# Fitting a nanobody to the loops and helix of an ester cyclase

A patch of exposed leucines and isoleucines poses an awkward problem for a binder. Covering the hydrocarbon is favorable, but backbone carbonyls and polar side chains lie among it, and these can be costly to bury without a hydrogen-bond partner. The site on this target, an ester cyclase from Pseudorhodoferax sp. Leaf265, presented such a mixture along a helix and the loops beside it.

Nothing was measured here: structures and outcomes alike came from computational prediction.

The target sequence: MVTDTTDLGEAAKAVIRRNTAEVQGGGNWALFDELFADEFLDHTPQPHCTPDKAGALGLYKKLREAFPDFHAVIHWQRADGDVVTTFKTYHGTHQGDFLGIPASGKSIQFETVDAMRVQGGKITEHWGVANLYSVLTQLDALPR

The starting nanobody: EVQLVESGGGLVQAGGSLRLSCVASGIPNISDVMAWYRQPPGNERDWVATIYLDLGVYADSVKGRFTVSRDNAKNTLYLQMNSLEPEDTATYYCWDYDYDIWGQGTLVTVSS

Structure prediction before any mutation:
């Protein structure tokens, strides 16, 4: 049993690190189902994503289809009670369709800051910012 | 019902210009992500450009010649096509990412 706020925060960070590494970076969809609460709510869903567990799964699958080597480096995390803020950089090679854009072979990276609530070992809520503009610019959005 | 209707196609001489429009109806706003595709006669549909908000991403074959833009107040996506070449001859289709719908297309013919 976790007995203080520091232990609860560290347990929450660990859940999110597993999601980042094993689900997003590894495609472990069984673990996705284990780590995400059935009543999960995304307060900031990406385009064409429903704000629920199915929407998050769909997004993660689309990202791995477009970028089969998709993975992240976590720079830091901070807990405020049961909410963990994570700053990370994602990396990928554009080898599948992304927003209608056919594979270009280009490497991309982008930063995110997100917050996730973890209750009873499960992710229940998400807020986040991701710089889609930066990704599209890296895919050679404009003539040089 | 959500519909996309392309217009502005026609016959143009090589080196000329055309501006295509894609007007959406049945929705309050066009999606943040929209695209243009084209299908040359007897060939498969090719990607031309994707727009996210005001940022365009272009196929190599049209970079520097085509510009995608939007007017959200009019629920309209545009494709400005300059320095047209016979290879640009195709039916041009508008696509809305969020609704996953296509227009019926507008034919552009570029004569030599």
């Amino acid at each position: 049993m976790v007995t203080d706020t520091t232990d609860l925060g560290e347990a929450a960070k660990a859940v999110i690190r597993r999601n980042t590494a094993e689900v997003q970076g590894g495609g472990n969809w069984a673990l996705f189902d284990e780590l995400f609460a059935d009543e999960f709510l995304d307060h900031t869903p990406q385009p064409h994503c429903t704000p629920d567990k199915a929407g998050a799964l769909g997004l993660y699958k689309k990202l791995r289809e477009a970028f089969p080597d998709f993975h992240a480096v976590i720079h830091w995390q901070r807990a405020d009670g049961d909410v963990v803020t994570t700053f990370k950089t994602y990396h990928g090679t554009h080898q599948g369709d992304f927003l209608g854009i056919p594979a270009s072979g280009k490497s991309i990276q982008f930063e995110t800051v997100d917050a996730m609530r973890v209750q009873g070992g499960k992710i229940t809520e998400h807020w986040g910012v991701a710089n889609l503009y930066s990704v599209l610019t890296q895919l050679d959005a404009l003539p040089r | 019902e959500v519909q996309l209707v392309e217009s502005g196609g026609g016959l143009v001489q090589a080196g000329g210009s055309l501006r295509l429009s894609c007007v959406a109806s049945g929705i309050p706003n066009i999606s943040d992500v929209m695209a243009w595709y084209r299908q040359p006669p007897g060939n498969e549909r090719d990607w031309v450009a994707t727009i996210y908000l005001d940022l365009g991403v272009y196929a190599d074959s049209v970079k520097g010649r085509f510009t995608v833009s939007r007017d959200n107040a009019k629920n309209t996506l545009y494709l400005q096509m300059n320095s047209l070449e016979p290879e640009d001859t195709a039916t041009y289709y508008c696509w809305d990412y969020d609704y996953d719908i296509w227009g019926q297309g507008t034919l552009v013919t570029v004569s030599s």

In the starting model, the binder's second recognition loop, CDR2, lay against the target helix carrying Leu132, Tyr133 and Leu136. Binder residues Val33, Tyr37, Trp47, Thr50 and Trp95 gathered around the target loop from Leu99 to Pro102, while CDR3 met target Pro47 and His48. Binder Lys63 formed a salt bridge with target Asp140 but also sat near the like charge of target Lys106.

At each step, a script made substitutions in the best binder so far, called the reference. They were carried forward only if the variant ranked higher.

## CDR3 and the target's histidine

Step 1 introduced Asp98Arg in CDR3. The aspartate had rested against target His48, hydrogen bonding to that residue's backbone and also engaging it through its own backbone. In the prediction, the variant roughly matched the reference, so the starting design stayed. Arginine kept only the bond made by the binder's backbone, which suggested that the aspartate side chain contributed little.

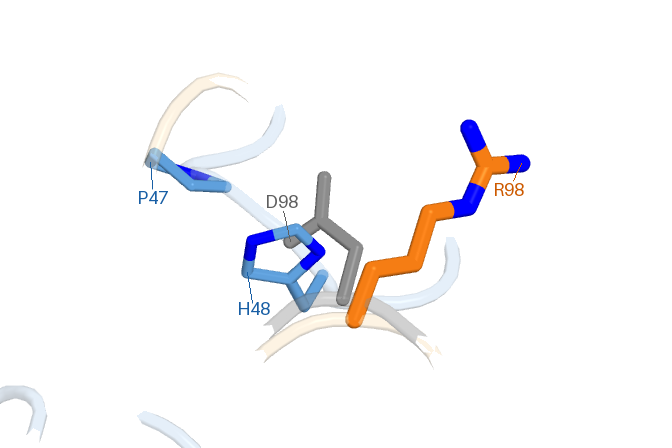
Asp98Arg beside target Pro47 and His48, with the old side chain in gray, the new one in orange and target residues in blue. Throughout, dashed lines are the polar contacts of just the one model drawn; only those that persist from model to model count as bonds in the text.

## CDR2 along the helix and the target's tail

Step 2 made Gly56Met, at a CDR2 glycine with no steady target contact. The substitution weakened predicted binding and was dropped. Methionine lay against Arg144 in the target's tail, its backbone bonded to that of target Leu142, and binder Lys63 no longer sat near target Lys106. These apparently helpful changes did not explain the result.

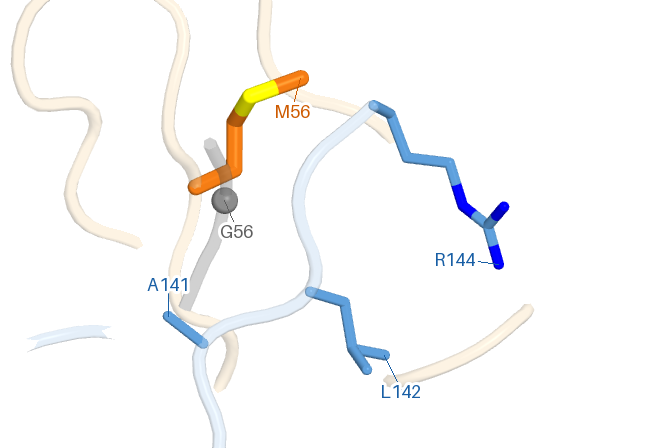
Gly56Met with target Ala141, Leu142 and Arg144.

Step 3 combined Tyr52Asn and Leu55Met. On the target helix, the tyrosine had covered Leu132 and Leu136, and the leucine had touched Tyr133 and Leu136. With this pair, the binder's affinity was expected to fall sharply, and neither change was kept. The variant could not be placed on the target with confidence. Losing a broad aromatic surface was a plausible cause, though the two substitutions could not be separated.

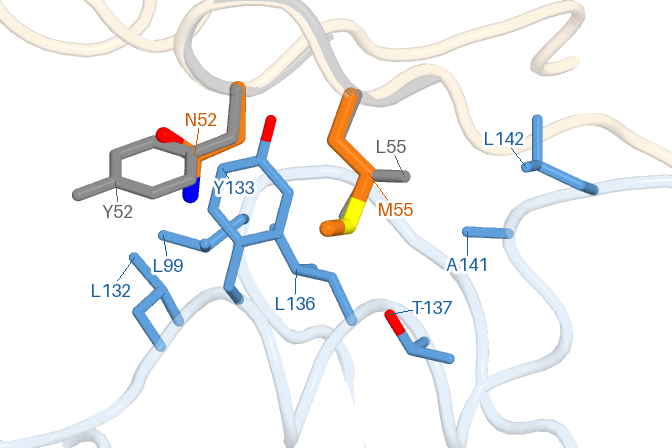
Tyr52Asn and Leu55Met laid onto the earlier design's pose, near target Leu99, Leu132, Tyr133 and Leu136.

Step 4 paired Thr50Ser with Tyr52Asn. The threonine had bonded to the backbone of target Leu99 and leaned on Ile101, while the tyrosine had met the helix leucines. Modelled with the target, this variant appeared to be a far weaker binder and was discarded. Again no reliable arrangement emerged. Suspicion fell on Tyr52Asn, shared with the previous step, although it was never tested alone.

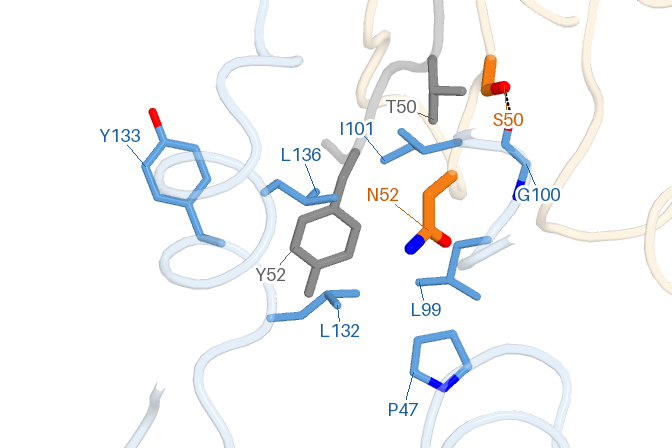
Thr50Ser and Tyr52Asn among target Leu99, Gly100, Ile101, Leu132 and Leu136.

Step 5 tried Gly56Asn, placing a small amide where glycine had made no lasting contact. Applied to the reference, it was predicted to disfavor binding and was not retained. Asparagine only grazed target Asp140. Elsewhere, binder Asp32 and Leu53 reached target Pro47, and binder Tyr52 reached target Leu99. Added contacts had again brought no benefit, perhaps because glycine allowed a loop shape that other residues adopted less easily.

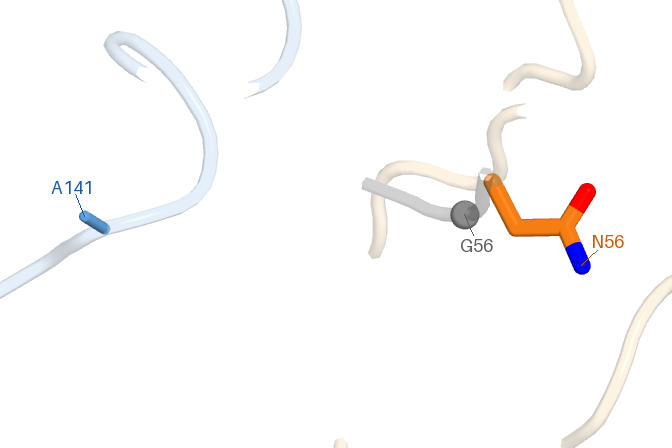
Gly56Asn beside target Ala141.

Step 6 joined Gly56Val with Tyr97Phe in CDR3. The glycine had no regular partner, whereas the tyrosine had touched target Pro47, His48 and Leu99. The pair's computed standing was about level with the reference, which remained in place.

Phenylalanine preserved the tyrosine's contacts and added a backbone hydrogen bond to target His48, so the hydroxyl seemed dispensable. Valine bonded backbone to backbone with target Leu142, as did binder Asp54 with target Arg144, but binder Lys63 lost its salt bridge. Either valine was tolerated or phenylalanine offset its cost.

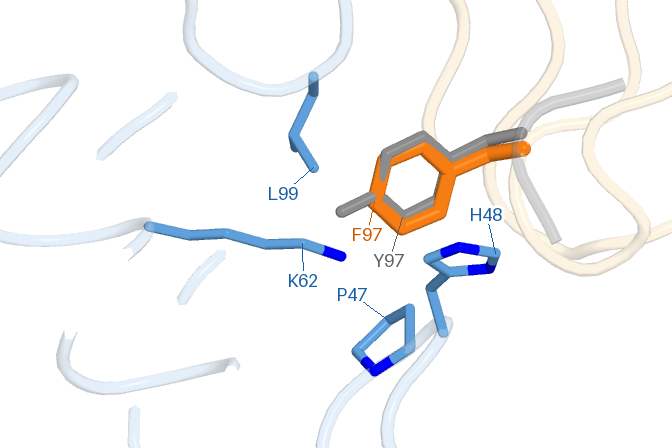
Tyr97Phe with target Pro47, His48, Lys62 and Leu99.

Step 7 made Tyr52Glu, replacing the ring that had rested on target Leu132 and Leu136. This weakened modelled binding and was set aside. Glutamate still reached Leu136 but not Leu132. Reduced coverage of the helix, together with the cost of holding a charge beside hydrocarbon, probably accounted for the decline.

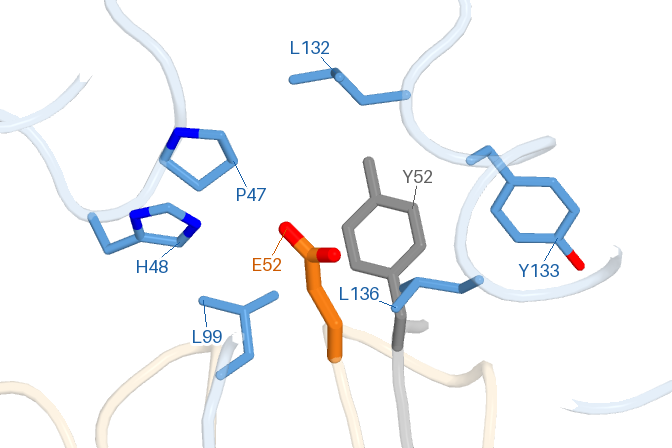
Tyr52Glu near target Leu99, Leu132, Tyr133 and Leu136.

Step 8 introduced Gly56Leu at the glycine that had stood clear of the target. A binder carrying it was predicted to lose affinity, so glycine stayed. Like methionine, leucine touched target Arg144 and bonded to the backbone of Leu142. Meanwhile, binder Tyr52 lost target Leu132, and binder Val57 lost target Leu136. A side chain here may have disturbed the seating of CDR2, at a cost that contacts with the tail did not repay.

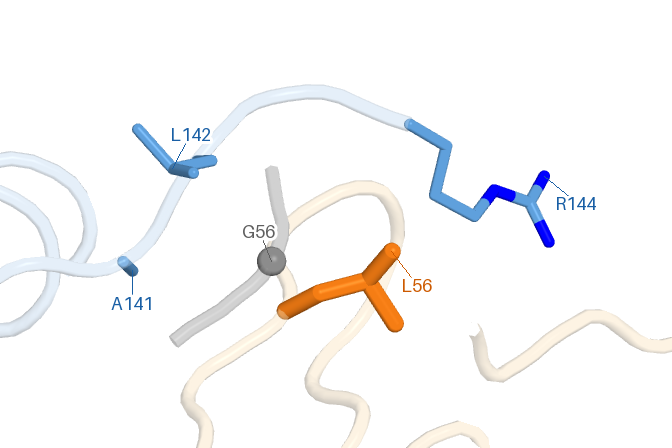
Gly56Leu with target Ala141, Leu142 and Arg144.

Step 9 combined Tyr52Ile and Tyr58Phe. The first tyrosine had covered target Leu132 and Leu136, while the second had no consistent contact. In the modelled complex, the variant seemed about as good a binder as the reference and was not adopted.

Isoleucine gave up target Leu132 and settled against Leu99, Ile101 and Leu136. Binder Thr50 switched its hydrogen bond from the backbone of target Leu99 to that of Gly100, and binder Tyr37 lost its own bond to Gly100. Gains and losses may have balanced in this setting, with the part played by Tyr58Phe unknown.

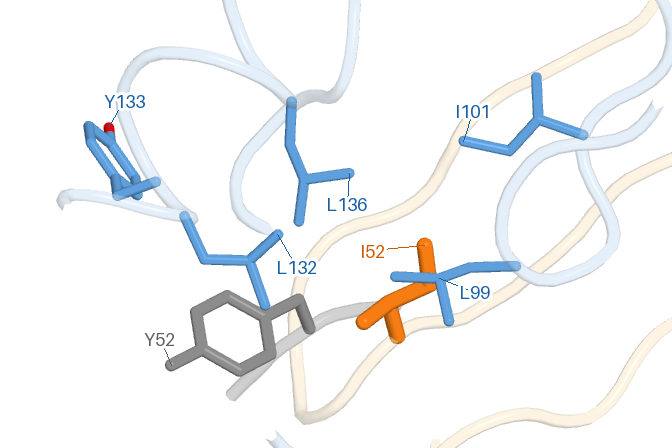
Tyr52Ile among target Leu99, Ile101, Leu132, Tyr133 and Leu136.

Step 10 made Leu53Ile and Leu55Ile. Only the second leucine had steadily touched the target, at Tyr133 and Leu136. Applied to the reference, the pair was computed to be roughly neutral for binding and went no further. Binder Ile55 met the same helix residues, and Ile53 stayed out of contact. Moving a hydrocarbon branch apparently offered the helix nothing new.

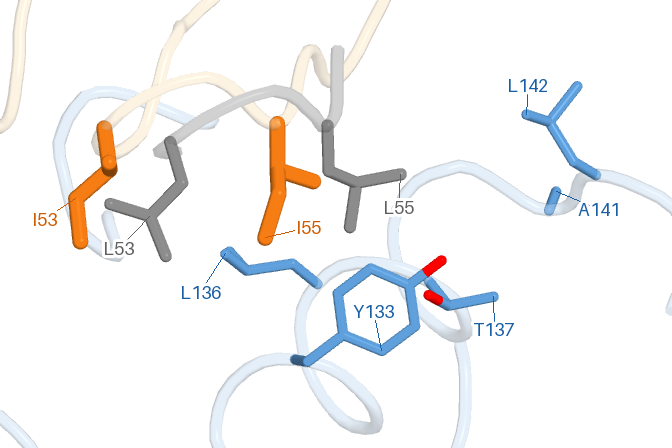
Leu53Ile and Leu55Ile with target Tyr133, Leu136 and Thr137.

Step 11 tried Leu55Gln, again at the leucine lying against target Tyr133 and Leu136. The variant outperformed the reference in the prediction and became the new reference.

Glutamine preserved that packing while hydrogen bonding to the backbone of target Tyr133 and to Thr137. Binder Lys63 also gained contact with target Leu142. The likely advantage was glutamine's mixed character: its methylene groups could rest on nonpolar surface while its amide paired with the helix's polar atoms.

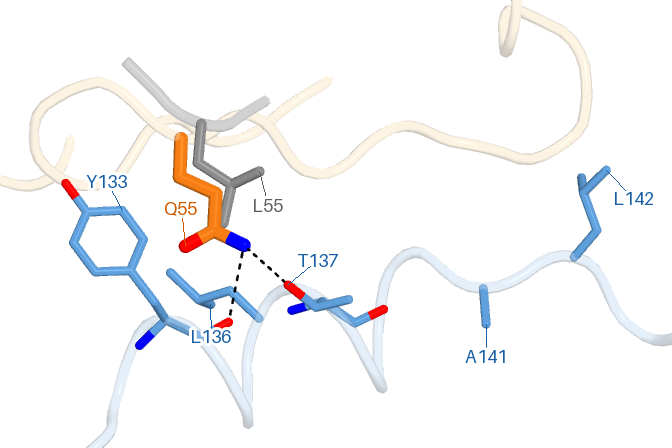
Leu55Gln beside target Tyr133, Leu136 and Thr137.

## Around the target's Leu99 and His48 loops

Step 12 added Thr50Tyr and Asp98Asn to the reference, now carrying Gln55. The threonine had bonded to the backbone of target Leu99 and touched Ile101, and the aspartate had held target His48. The pair greatly weakened predicted binding and was rejected. There was no trustworthy pose from which to read contacts. Since binder position 98 had tolerated arginine, crowding by the bulky tyrosine was the likelier cause, though unproven.

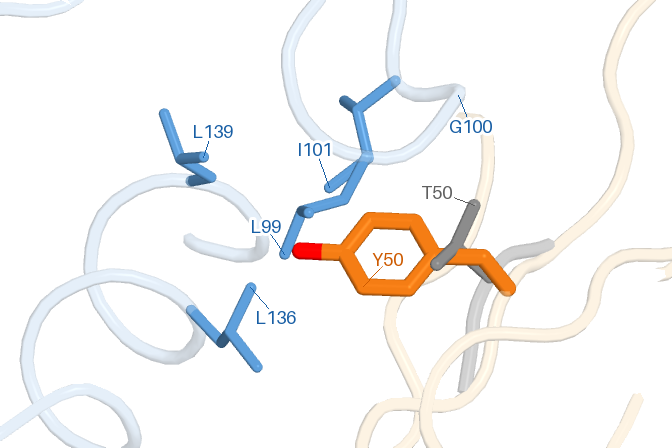
Thr50Tyr laid onto the earlier design's pose, with target Leu99, Gly100, Ile101, Leu136 and Leu139.

Step 13 brought together Asp54Ile in CDR2 and Tyr97Met in CDR3. The aspartate had no stable target contact, and the tyrosine had lain against target Pro47, His48 and Leu99. With both substitutions, affinity was expected to rise, and they joined Gln55 in a new reference.

Isoleucine made no steady contact either, while methionine kept target His48 and Leu99 but let go of Pro47. Binder Thr50 gained packing against target Leu99, and binder Asp98 gained a hydrogen bond to target His48. A flexible methionine might have let its neighbors settle, or removing the aspartate's charge might have helped. Neither substitution could be credited alone.

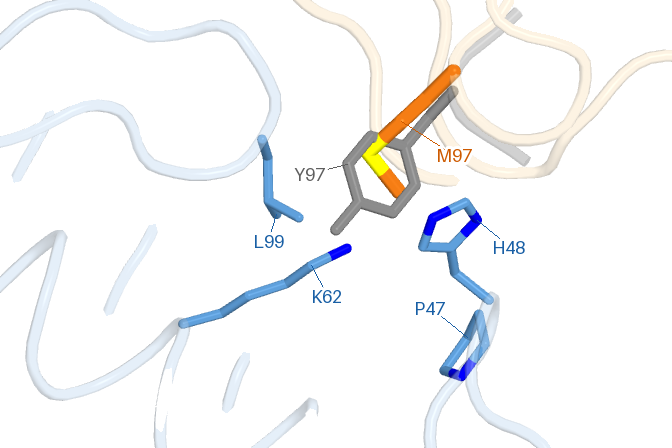
Tyr97Met with target Pro47, His48, Lys62 and Leu99.

## The helix face

Step 14 made Tyr52Ile by itself. In the current reference, the tyrosine had touched target Pro47 as well as Leu132 and Leu136. The modelled variant looked like a much weaker binder, and tyrosine stayed.

Isoleucine reached only target Leu99 and Leu136. Binder Tyr37 and Thr50 lost their original bonds to the target backbone, and binder Trp47 and Thr50 bonded to target Gly100 instead. The ring may have steadied this interface by spanning the helix and Pro47. Because the same substitution had been tolerated in step 9, alongside Tyr58Phe, its cost apparently depended on the surrounding sequence.

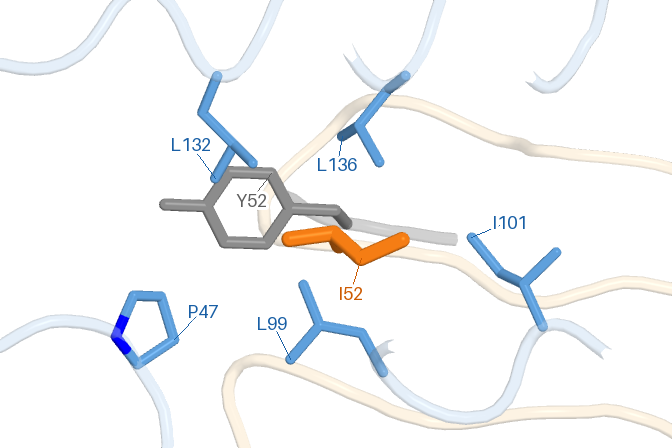
Tyr52Ile among target Pro47, Leu99, Ile101, Leu132 and Leu136.

Step 15 introduced Gln55Met. The glutamine had rested on target Tyr133 and Leu136 and bonded to Thr137 and the Tyr133 backbone. Applied to the reference, the change disfavored computed binding and was dropped. Methionine touched the same residues without the hydrogen bonds. Binder Val57 also lost target Leu139, and binder Lys63 lost its salt bridge. As the two side chains are similar in size, this supported the inference that the amide mattered.

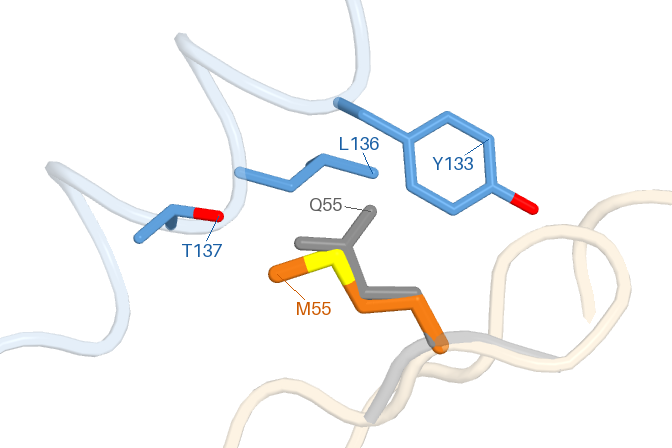
Gln55Met beside target Tyr133, Leu136 and Thr137.

## The whole interface

The best design overall came from step 13 and carried Asp54Ile, Leu55Gln and Tyr97Met. It was predicted to bind better than the start, with moderate confidence in its modelled interface.

Its sequence: EVQLVESGGGLVQAGGSLRLSCVASGIPNISDVMAWYRQPPGNERDWVATIYLIQGVYADSVKGRFTVSRDNAKNTLYLQMNSLEPEDTATYYCWDMDYDIWGQGTLVTVSS

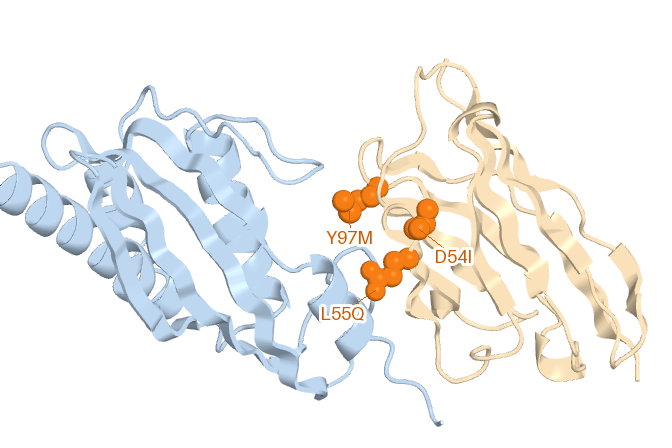
The whole final complex, with the target in pale blue, the binder in pale orange and the side chains that differ from the start as orange spheres.

Along the target helix, the predictions favored a broad aromatic side chain at binder position 52, covering target Leu132 and Leu136. At binder position 55 they favored glutamine, which could both pack and hydrogen bond. Against the target's Leu99 loop, the favored design kept a compact threonine at position 50. Binder Val33, Tyr37, Trp47, Val57, Lys63 and Trp95 supported the interface, though none was varied.

CDR3 looked more permissive. The predictions accepted a largely nonpolar side chain at binder position 97, with methionine favored in company with Ile54, and tolerated either charge at position 98. They argued against short polar or charged residues at binder position 52, against replacing Gly56 and, less certainly, against bulk at position 50. Extra contacts with the target's tail were not enough to improve predicted binding, and the clearest gain came from keeping the packing on the helix while giving its polar groups a partner.